The target is an archaeal PRC-barrel domain protein.

Target sequence: MLVEMTQLVDRDVYTQEGRLLGRVTNVVLDVEGARIDGLYIAEPNALLVEESRSINVPFRWVSAVSDVILLKYFPRRITVKKASAAAKSSETPAAGGHAAQRAA

Starting nanobody (VHH) binder, numbered sequentially along the chain: DVQLVESGGGVVQPGGSLRLSCVASGYDDYSYLMGWYRQAPGKEREKVAHIDEFGETDYADSAKGRFTISRDESKNTVYLQMNSLRPEDTAAYYCRADLEIINEYYWGQGTLVTVSS

Predicted complex (target, then binder):
Amino acid sequence: MLVEMTQLVDRDVYTQEGRLLGRVTNVVLDVEGARIDGLYIAEPNALLVEESRSINVPFRWVSAVSDVILLKYFPRRITVKKASAAAKSSETPAAGGHAAQRAA
Amino acid sequence: DVQLVESGGGVVQPGGSLRLSCVASGYDDYSYLMGWYRQAPGKEREKVAHIDEFGETDYADSAKGRFTISRDESKNTVYLQMNSLRPEDTAAYYCRADLEIINEYYWGQGTLVTVSS
């Protein structure tokens, strides 16, 4: 799929069920892979994402880019997950420092 | 939070096979992007294989033709079938879950694979 960046930013995003998810705030790029990684939505629809928590929609979930962006998949609802100290501390294990080279 | 537990590592002769398993818990009903990585002593951790939520797979060149990633969603388990093993495959193997939608990434503790006569 070939797209221009201006076709993405500020576009409304709809789920596969036709529900408004939100509007693209920014686009996340994978520079090494020369591809779009995802669509950042700062304040998504609270009915779909608890507390309108910011999300990064993986670009592989996009089925169409036109006047709006249509997803081929979105979970029924995204809930706010409580932070876990164990999970966060394991992002940079001593044996695998280079494996965490991708920023969270 | 997501927890990943690998198993199936061991010692095997060159040419042998092993099947690694990664059981995931603590997240929604679907895996988003699951992967296997490995790290040999003194080397950087490297991707071995990924499988996405649509079943699409991606392999490192060193794994193509010998390794197969798959998953069983009913058991929240991701597998790495490793065939035609070589001494160069000796490494700690790690399962990784990418929860991209909320920008969170999780690693398992690793399972050791040793390929030697």
């Amino acid at each position: 799929m070939l797209v221009e960046m201006t076709q993405l930013v500020d576009r409304d995003v709809y789920t596969q069920e036709g529900r408004l998810l939100g509007r693209v705030t920014n686009v996340v790029l994978d520079v090494e892979g020369a591809r779009i990684d995802g669509l950042y939505i700062a304040e998504p629809n609270a009915l779909l994402v608890e507390e309108s928590r910011s999300i990064n929609v993986p670009f592989r979930w996009v089925s169409a880019v036109s006047d709006v962006i249509l997803l081929k998949y979105f979970p029924r609802r995204i809930t706010v997950k409580k932070a876990s100290a164990a999970a966060k501390s394991s992002e940079t294990p001593a044996a695998g420092g280079h494996a965490a080279q991708r920023a969270a | 939070d997501v927890q990943l537990v690998e198993s199936g590592g061991g010692v095997v002769q060159p040419g042998g096979s092993l099947r690694l398993s990664c059981v995931a818990s603590g997240y929604d009903d679907y895996s988003y992007l699951m992967g296997w990585y490995r790290q040999a002593p003194g080397k950087e951790r490297e991707k071995v294989a990924h499988i996405d939520e649509f079943g699409e797979t991606d392999y490192a060149d060193s794994a193509k033709g010998r390794f197969t990633i798959s998953r069983d969603e009913s058991k929240n388990t991701v597998y790495l079938q490793m065939n035609s093993l070589r001494p160069e495959d000796t490494a700690a193997y790690y399962c990784r879950a990418d929860l991209e939608i909320i920008n969170e990434y999780y690693w398992g503790q690793g399972t050791l694979v040793t390929v030697s006569s």

All structures and binding outcomes here are computed rather than measured.

## Step 1

If Glu53Asp + Gly55Asp + Ile101Leu is tested, it is predicted to come out behind the starting binder, which remains the template. Binder Glu53, in CDR2, forms a salt bridge with target Arg60 and a hydrogen bond to target Trp61. Aspartate, one carbon shorter, keeps neither, although the binder shifts and its Asp52 takes up the bridge. Binder position 55 stays out of contact, while Leu101 in CDR3 adds target Phe74 and Pro75 to its neighbors. The shortened acid is a plausible cause, but it is not tested alone.

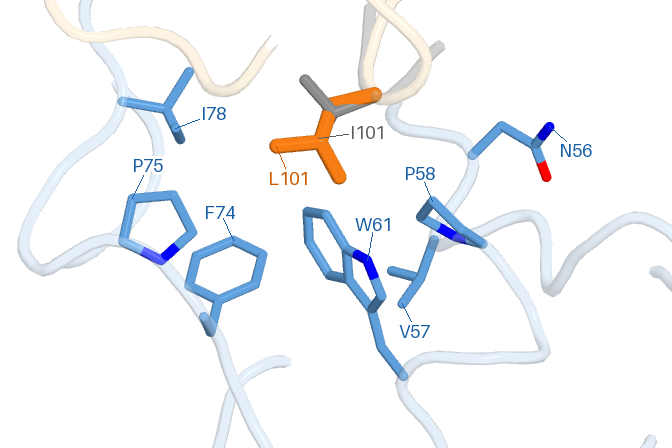
Ile101Leu near target Trp61, Phe74 and Ile78, with the old side chain gray, the new one orange and target residues blue. Dashes in these pictures mark polar contacts in a single prediction; a bond that most other predictions lack is treated as absent in the text.

## Step 2

The Ile102Phe + Asn103Phe variant looks, in the model, like a better binder than the template. In CDR3, Ile102 rests against only target Arg53, whereas phenylalanine also reaches target Ile55 and Ile78. Binder Asn103 has no stable partner, but Phe103 lies against target Val28, Tyr40 and Asn56. The rings probably help by burying more nonpolar surface. Both mutations are carried forward.

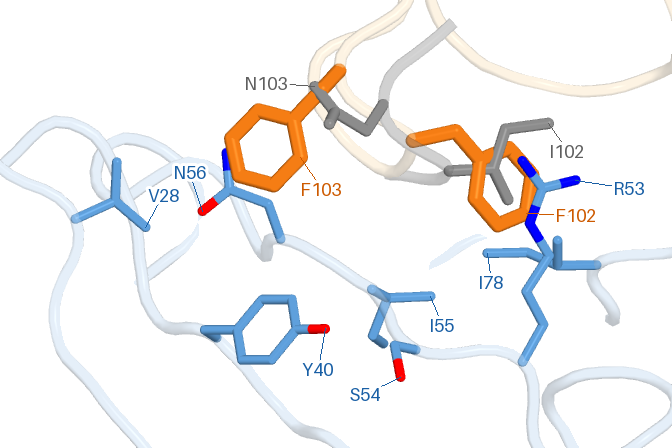
Ile102Phe + Asn103Phe among target Val28, Tyr40, Arg53, Ile55, Asn56 and Ile78.

## Step 3

Provided Phe54Leu + Arg96Tyr + Phe103Leu is present, the binder's hold on the target is expected to stay about the same. Both leucines cover less than the rings they replace: Leu54 gives up target Arg60, Trp61 and Lys72, and Leu103 gives up target Val28 and Tyr40. Meanwhile, binder Tyr96 gains a hydrogen bond to the backbone of target Ala103, and binder Asp29 gains one to target Thr79. Gains may offset losses, and the template is unchanged.

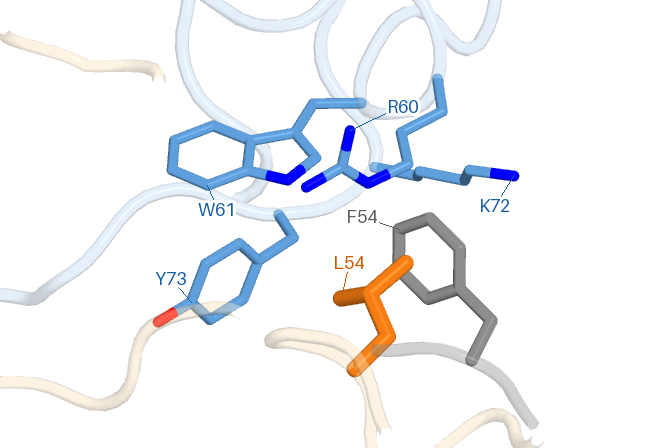
Phe54Leu beside target Arg60, Trp61, Lys72 and Tyr73.

## Step 4

Asp28Gln + Leu33Asp + Glu100Ile is predicted to fall behind the template and is not kept. In CDR1, neutral Gln28 loses a salt bridge with target Lys81. In CDR3, Ile100 still touches target Pro58 but loses the bridge to target Arg60 and a backbone hydrogen bond to target Asn56. Binder Asp33 and Asp52 now pair with that arginine, which suggests that new charge pairs need not repay the loss of existing ones.

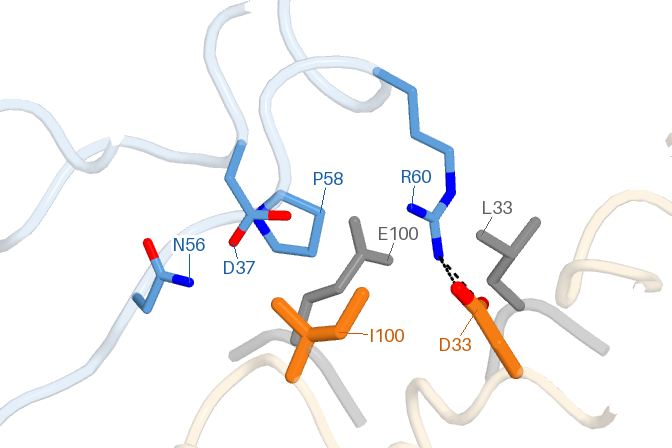
Glu100Ile + Leu33Asp near target Asp37, Asn56, Pro58 and Arg60.

## Step 5

The Asp52Trp + Tyr105Met variant is modelled as a worse binder than the template, which stands. Binder position 52 still touches target Arg60, but a bulky neutral ring replaces a complementary charge. Binder position 105 leaves target His98 and only grazes target Gln101 and Arg102. Binder Tyr30 also loses its hydrogen bond to the backbone of target Thr79. Any of these changes could contribute.

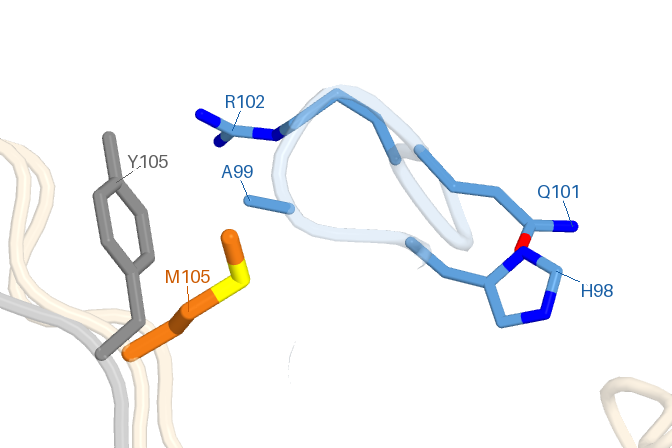
Tyr105Met near target His98, Gln101 and Arg102.

## Step 6

With Tyr30Ile + Asp52Gln + Phe103Tyr present, the binder's hold is expected to loosen. Ile30 has no hydroxyl, and the bond to the backbone of target Thr79 disappears, while Gln52 scarcely reaches target Arg60. Binder Tyr103 hydrogen-bonds to target Asn56 and meets target Pro93, but leaves target Val28 and Tyr40, perhaps because its polar tip suits that patch poorly. The mutations are dropped.

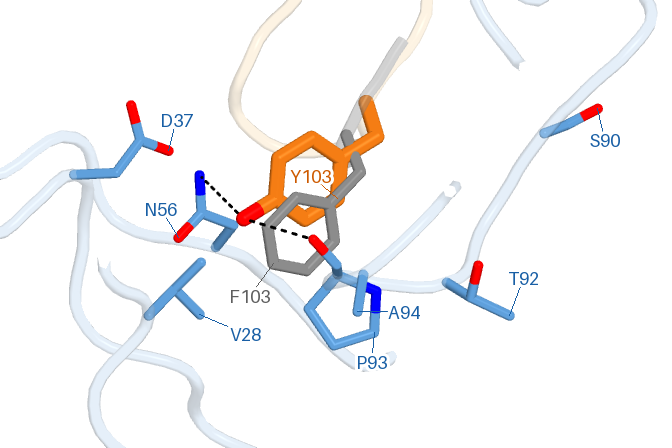
Phe103Tyr with target Val28, Asp37, Asn56 and Pro93.

## Step 7

If Ser31Asp + Glu53Asn + Ile101Leu is tested, it is predicted to come out ahead of the template. In CDR1, Asp31 keeps a hydrogen bond to target Tyr73 and adds contact with target Trp61. Binder Asn53 surrenders the salt bridge with target Arg60, but binder Asp52 forms one instead. Leu101 retains target Ile55, Trp61 and Ile78 while losing Phe74. These mixed changes do not clearly explain the gain. All three mutations enter the template.

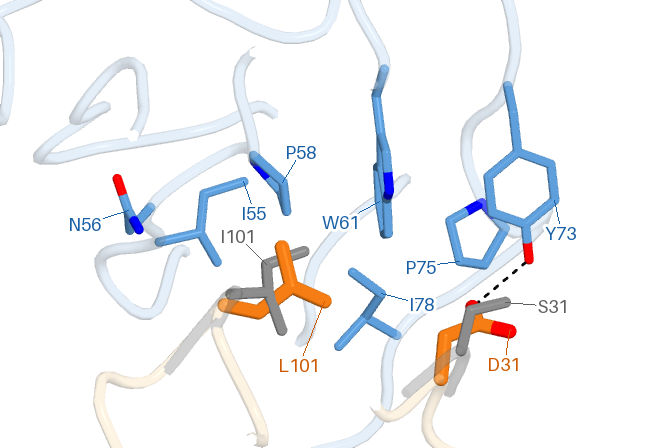
Ile101Leu + Ser31Asp beside target Ile55, Trp61, Tyr73 and Ile78.

## Step 8

The Asp52Glu + Leu101Ile + Phe102Leu variant looks like a far worse binder than the template in the prediction. Binder Glu52 preserves the bridge to target Arg60, and Ile101 keeps its backbone bond to target Asn56. Leu102, however, only brushes target Ser54 and Ile55, where phenylalanine spans target Arg53, Ile55 and Ile78. The missing ring is the likeliest cause, though binder Asp31 also loses its bond to target Tyr73. The template stays.

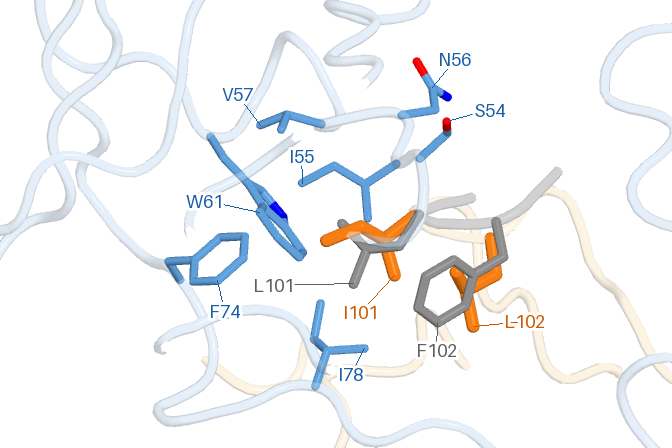
Leu101Ile + Phe102Leu near target Ser54, Ile55, Trp61 and Ile78.

## Step 9

Provided Asp28Thr + Asp31Ser + Asn53Glu is present, the binder's predicted grip stays roughly as it is. Thr28 lets go of target Lys81, and Ser31 of target Trp61. In exchange, binder Glu53 recovers its bonds to target Arg60 and Trp61, while binder Asp52 loses its bridge. Binder Asp29 also replaces Tyr30 as the partner of target Thr79. The trades appear to balance, and none is carried forward.

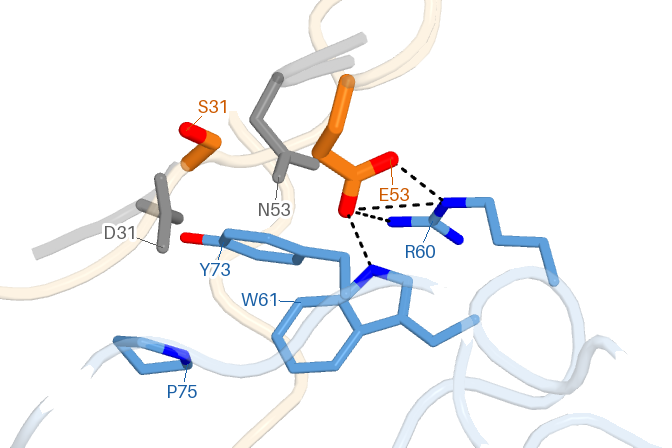
Asp31Ser + Asn53Glu with target Arg60, Trp61, Tyr73 and Pro75.

## Step 10

Asp31Phe + Phe102Leu + Phe103Ala is expected to finish far behind the template and is set aside. Despite its size, binder Phe31 makes no lasting contact, abandoning target Trp61 and Tyr73. Leu102 loses target Ile55, and the methyl group of Ala103 reaches none of target Val28, Tyr40 and Asn56. Weakening CDR1 and CDR3 together probably accounts for the large drop.

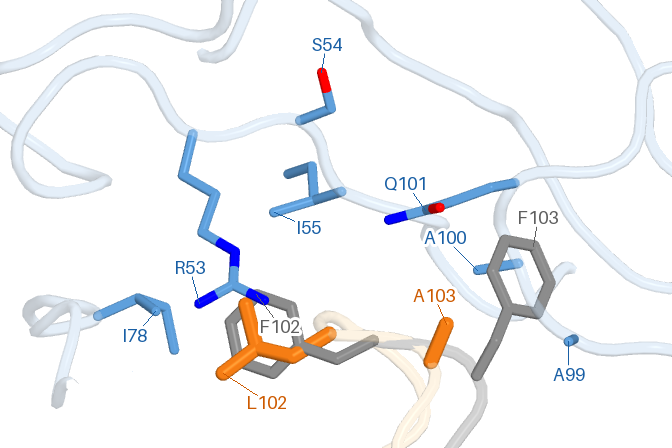
Phe102Leu + Phe103Ala near target Arg53, Ile55 and Ile78.

## Step 11

The Tyr30Asp + Phe102Leu + Phe103Asn variant is computed to be a much worse binder than the template. Binder Asp30 loses tyrosine's hydrogen bonds to the target backbone at Thr79 and Lys81. Leu102 and Asn103 make only glancing contacts, and target Val28 and Tyr40 lose the ring that covered them. Smaller side chains again seem unable to replace the aromatic pair, which stays in the template.

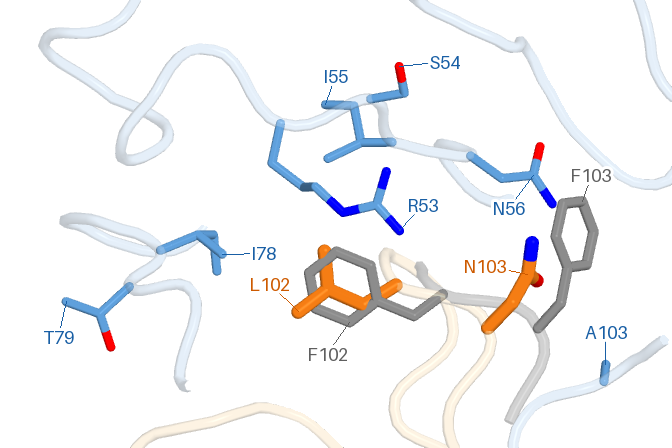
Phe102Leu + Phe103Asn beside target Arg53, Ile55, Asn56 and Ile78.

## Step 12

With Asp28Trp + Phe54Trp in place, the binder's hold is predicted to loosen sharply, so neither is kept. Trp28 forfeits the salt bridge with target Lys81. Trp54 meets the same target residues as phenylalanine, Trp61, Lys72 and Tyr73, but binder Asp31 loses its bond to target Tyr73 and binder Asp52 its close fit against target Arg60. Since step 9 tolerates losing the lysine contact, disturbance by a bulky indole is a reasonable suspicion.

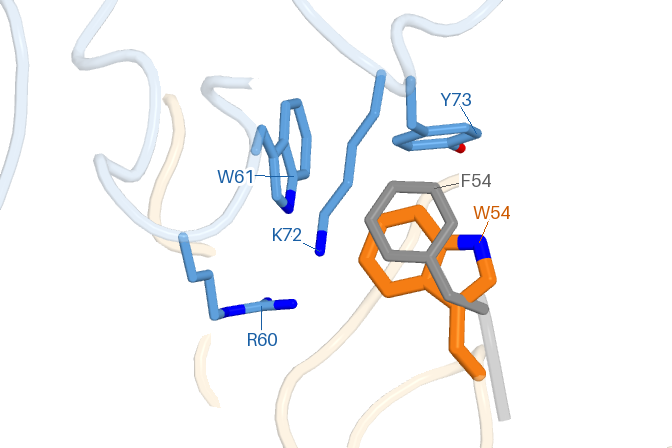
Phe54Trp among target Arg60, Trp61, Lys72 and Tyr73.

## Step 13

If Leu101Thr + Phe102His + Tyr105Ile is tested, it is predicted to trail the template by a wide margin. Binder Thr101 keeps the backbone bond to target Asn56 but loses target Ile55 and Ile78. His102 only skims the target, as position 105 does before and after. Polar side chains seem ill suited to the two target isoleucines, even when one is a ring. The template is retained.

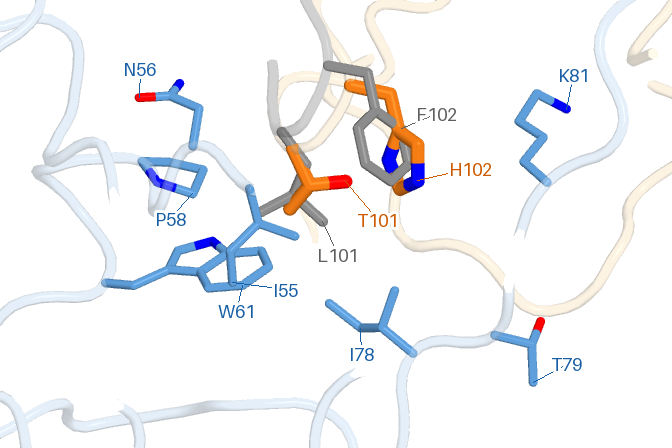
Leu101Thr + Phe102His near target Ile55, Asn56, Trp61 and Ile78.

## Step 14

The Asp28Gly + Tyr30Arg + Tyr106Leu variant looks far weaker than the template in the model and is discarded. None of the new residues holds a stable contact. CDR1 loses its salt bridge and its hydrogen bonds to the target's Thr79 to Lys81 segment, whereas binder Tyr106 has only faint contacts to lose. Glycine may also make the loop more flexible, and arginine may be repelled by target Lys81.

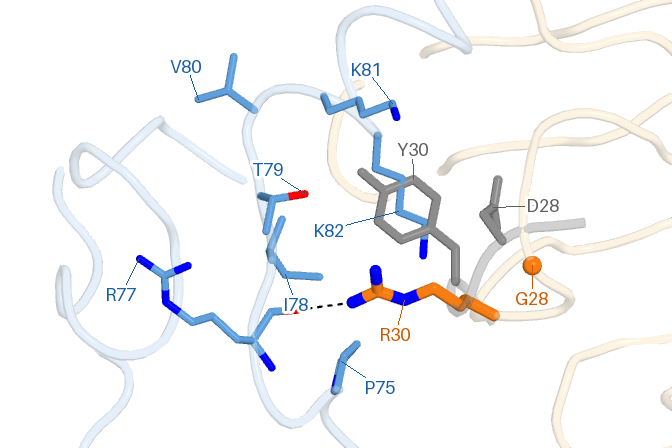
Tyr30Arg + Asp28Gly alongside target Ile78, Thr79 and Lys81.

## Step 15

Provided Leu33Asn + Phe102Arg + Glu104Ser is present, the binder's hold is expected to slacken greatly. Binder Asn33 gains a hydrogen bond to target Arg60, and position 104 has little contact either way. Binder Arg102 bonds to the backbone of target Thr79, but gives up the ring's nonpolar contacts and brings a positive charge near target Arg53. The new bonds apparently cannot cover those costs, and the template stands.

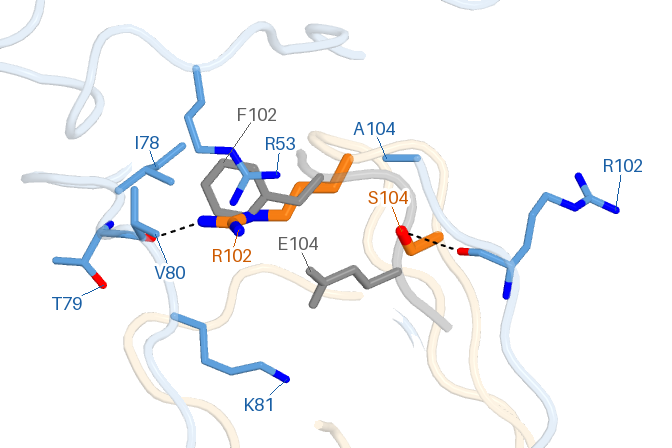
Phe102Arg + Glu104Ser near target Arg53, Ile78, Thr79 and Arg102.

## Step 16

Asp28Thr + Asn53Glu + Leu101Ile is predicted to come out ahead of the template, and replaces it. Binder Glu53 regains its salt bridge with target Arg60 and its hydrogen bond to target Trp61, while Ile101 keeps leucine's partners. Thr28 releases target Lys81, but neighboring binder Asp29 engages target Ile78 and Thr79. This design differs from the step 9 variant only in having Asp31 and Ile101, so one or both probably contribute in this setting.

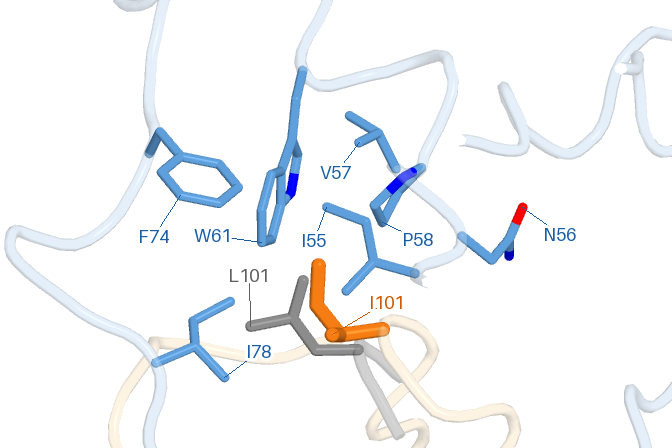
Leu101Ile among target Ile55, Asn56, Trp61 and Ile78.

## Step 17

The Asp31Pro + Arg96Glu + Phe103Tyr variant is modelled as a far worse binder than the template and is not adopted. Proline lacks an amide hydrogen and restricts loop shape, either of which may explain why binder position 31 loses its backbone bond to target Tyr73. Binder Tyr103 leaves target Val28 and Tyr40, as in step 6, and position 96 remains peripheral. New salt bridges to target Arg53 and Arg60 evidently do not compensate.

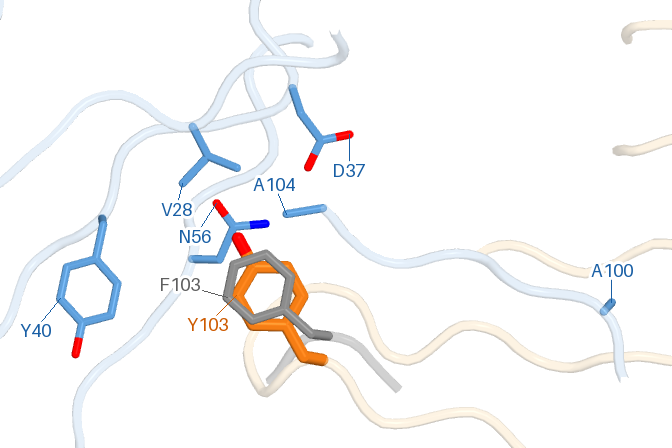
Phe103Tyr beside target Val28, Asp37, Tyr40 and Asn56.

## The resulting design

The best design is the template from step 16: DVQLVESGGGVVQPGGSLRLSCVASGYTDYDYLMGWYRQAPGKEREKVAHIDEFGETDYADSAKGRFTISRDESKNTVYLQMNSLRPEDTAAYYCRADLEIFFEYYWGQGTLVTVSS

It carries Asp28Thr + Ser31Asp + Ile102Phe + Asn103Phe, with positions 53 and 101 back at their starting residues. It is predicted to bind far better than the starting nanobody, and its interface is modelled with confidence.

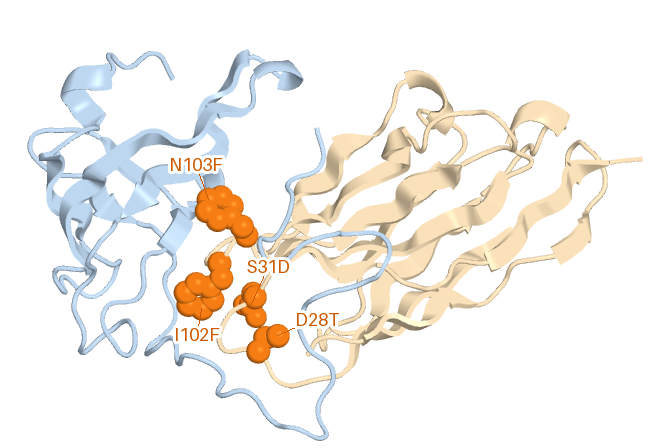
The final complex, with the target pale blue, the binder pale orange and side chains that differ from the start as orange spheres.

The predictions favor a hydrophobic run in CDR3. Binder position 101 suits isoleucine or leucine, depending on the other mutations, with its side chain against target Ile55, Trp61 and Ile78 and its backbone bonded to target Asn56. Phenylalanine is preferred at 102, across target Arg53, Ile55 and Ile78, and at 103, over target Val28, Tyr40 and Asn56.

Around this core, they favor binder acids such as Glu53 and Glu100 facing target Arg60, and binder Phe54 against target Trp61, Lys72 and Tyr73. In CDR1 they favor Asp29, Tyr30 and Asp31, which together supply packing and hydrogen bonds around target Tyr73, Ile78 and Thr79.

The changes to avoid are inferred from combined mutations. Predicted binding falls in designs with leucine, histidine or arginine at binder position 102; alanine, asparagine or tyrosine at 103; threonine at 101; phenylalanine or proline at 31; tryptophan at 28, 52 or 54; or a replacement for Tyr30. Above all, the predictions favor keeping the target's nonpolar patch covered over trading that coverage for extra hydrogen bonds or salt bridges.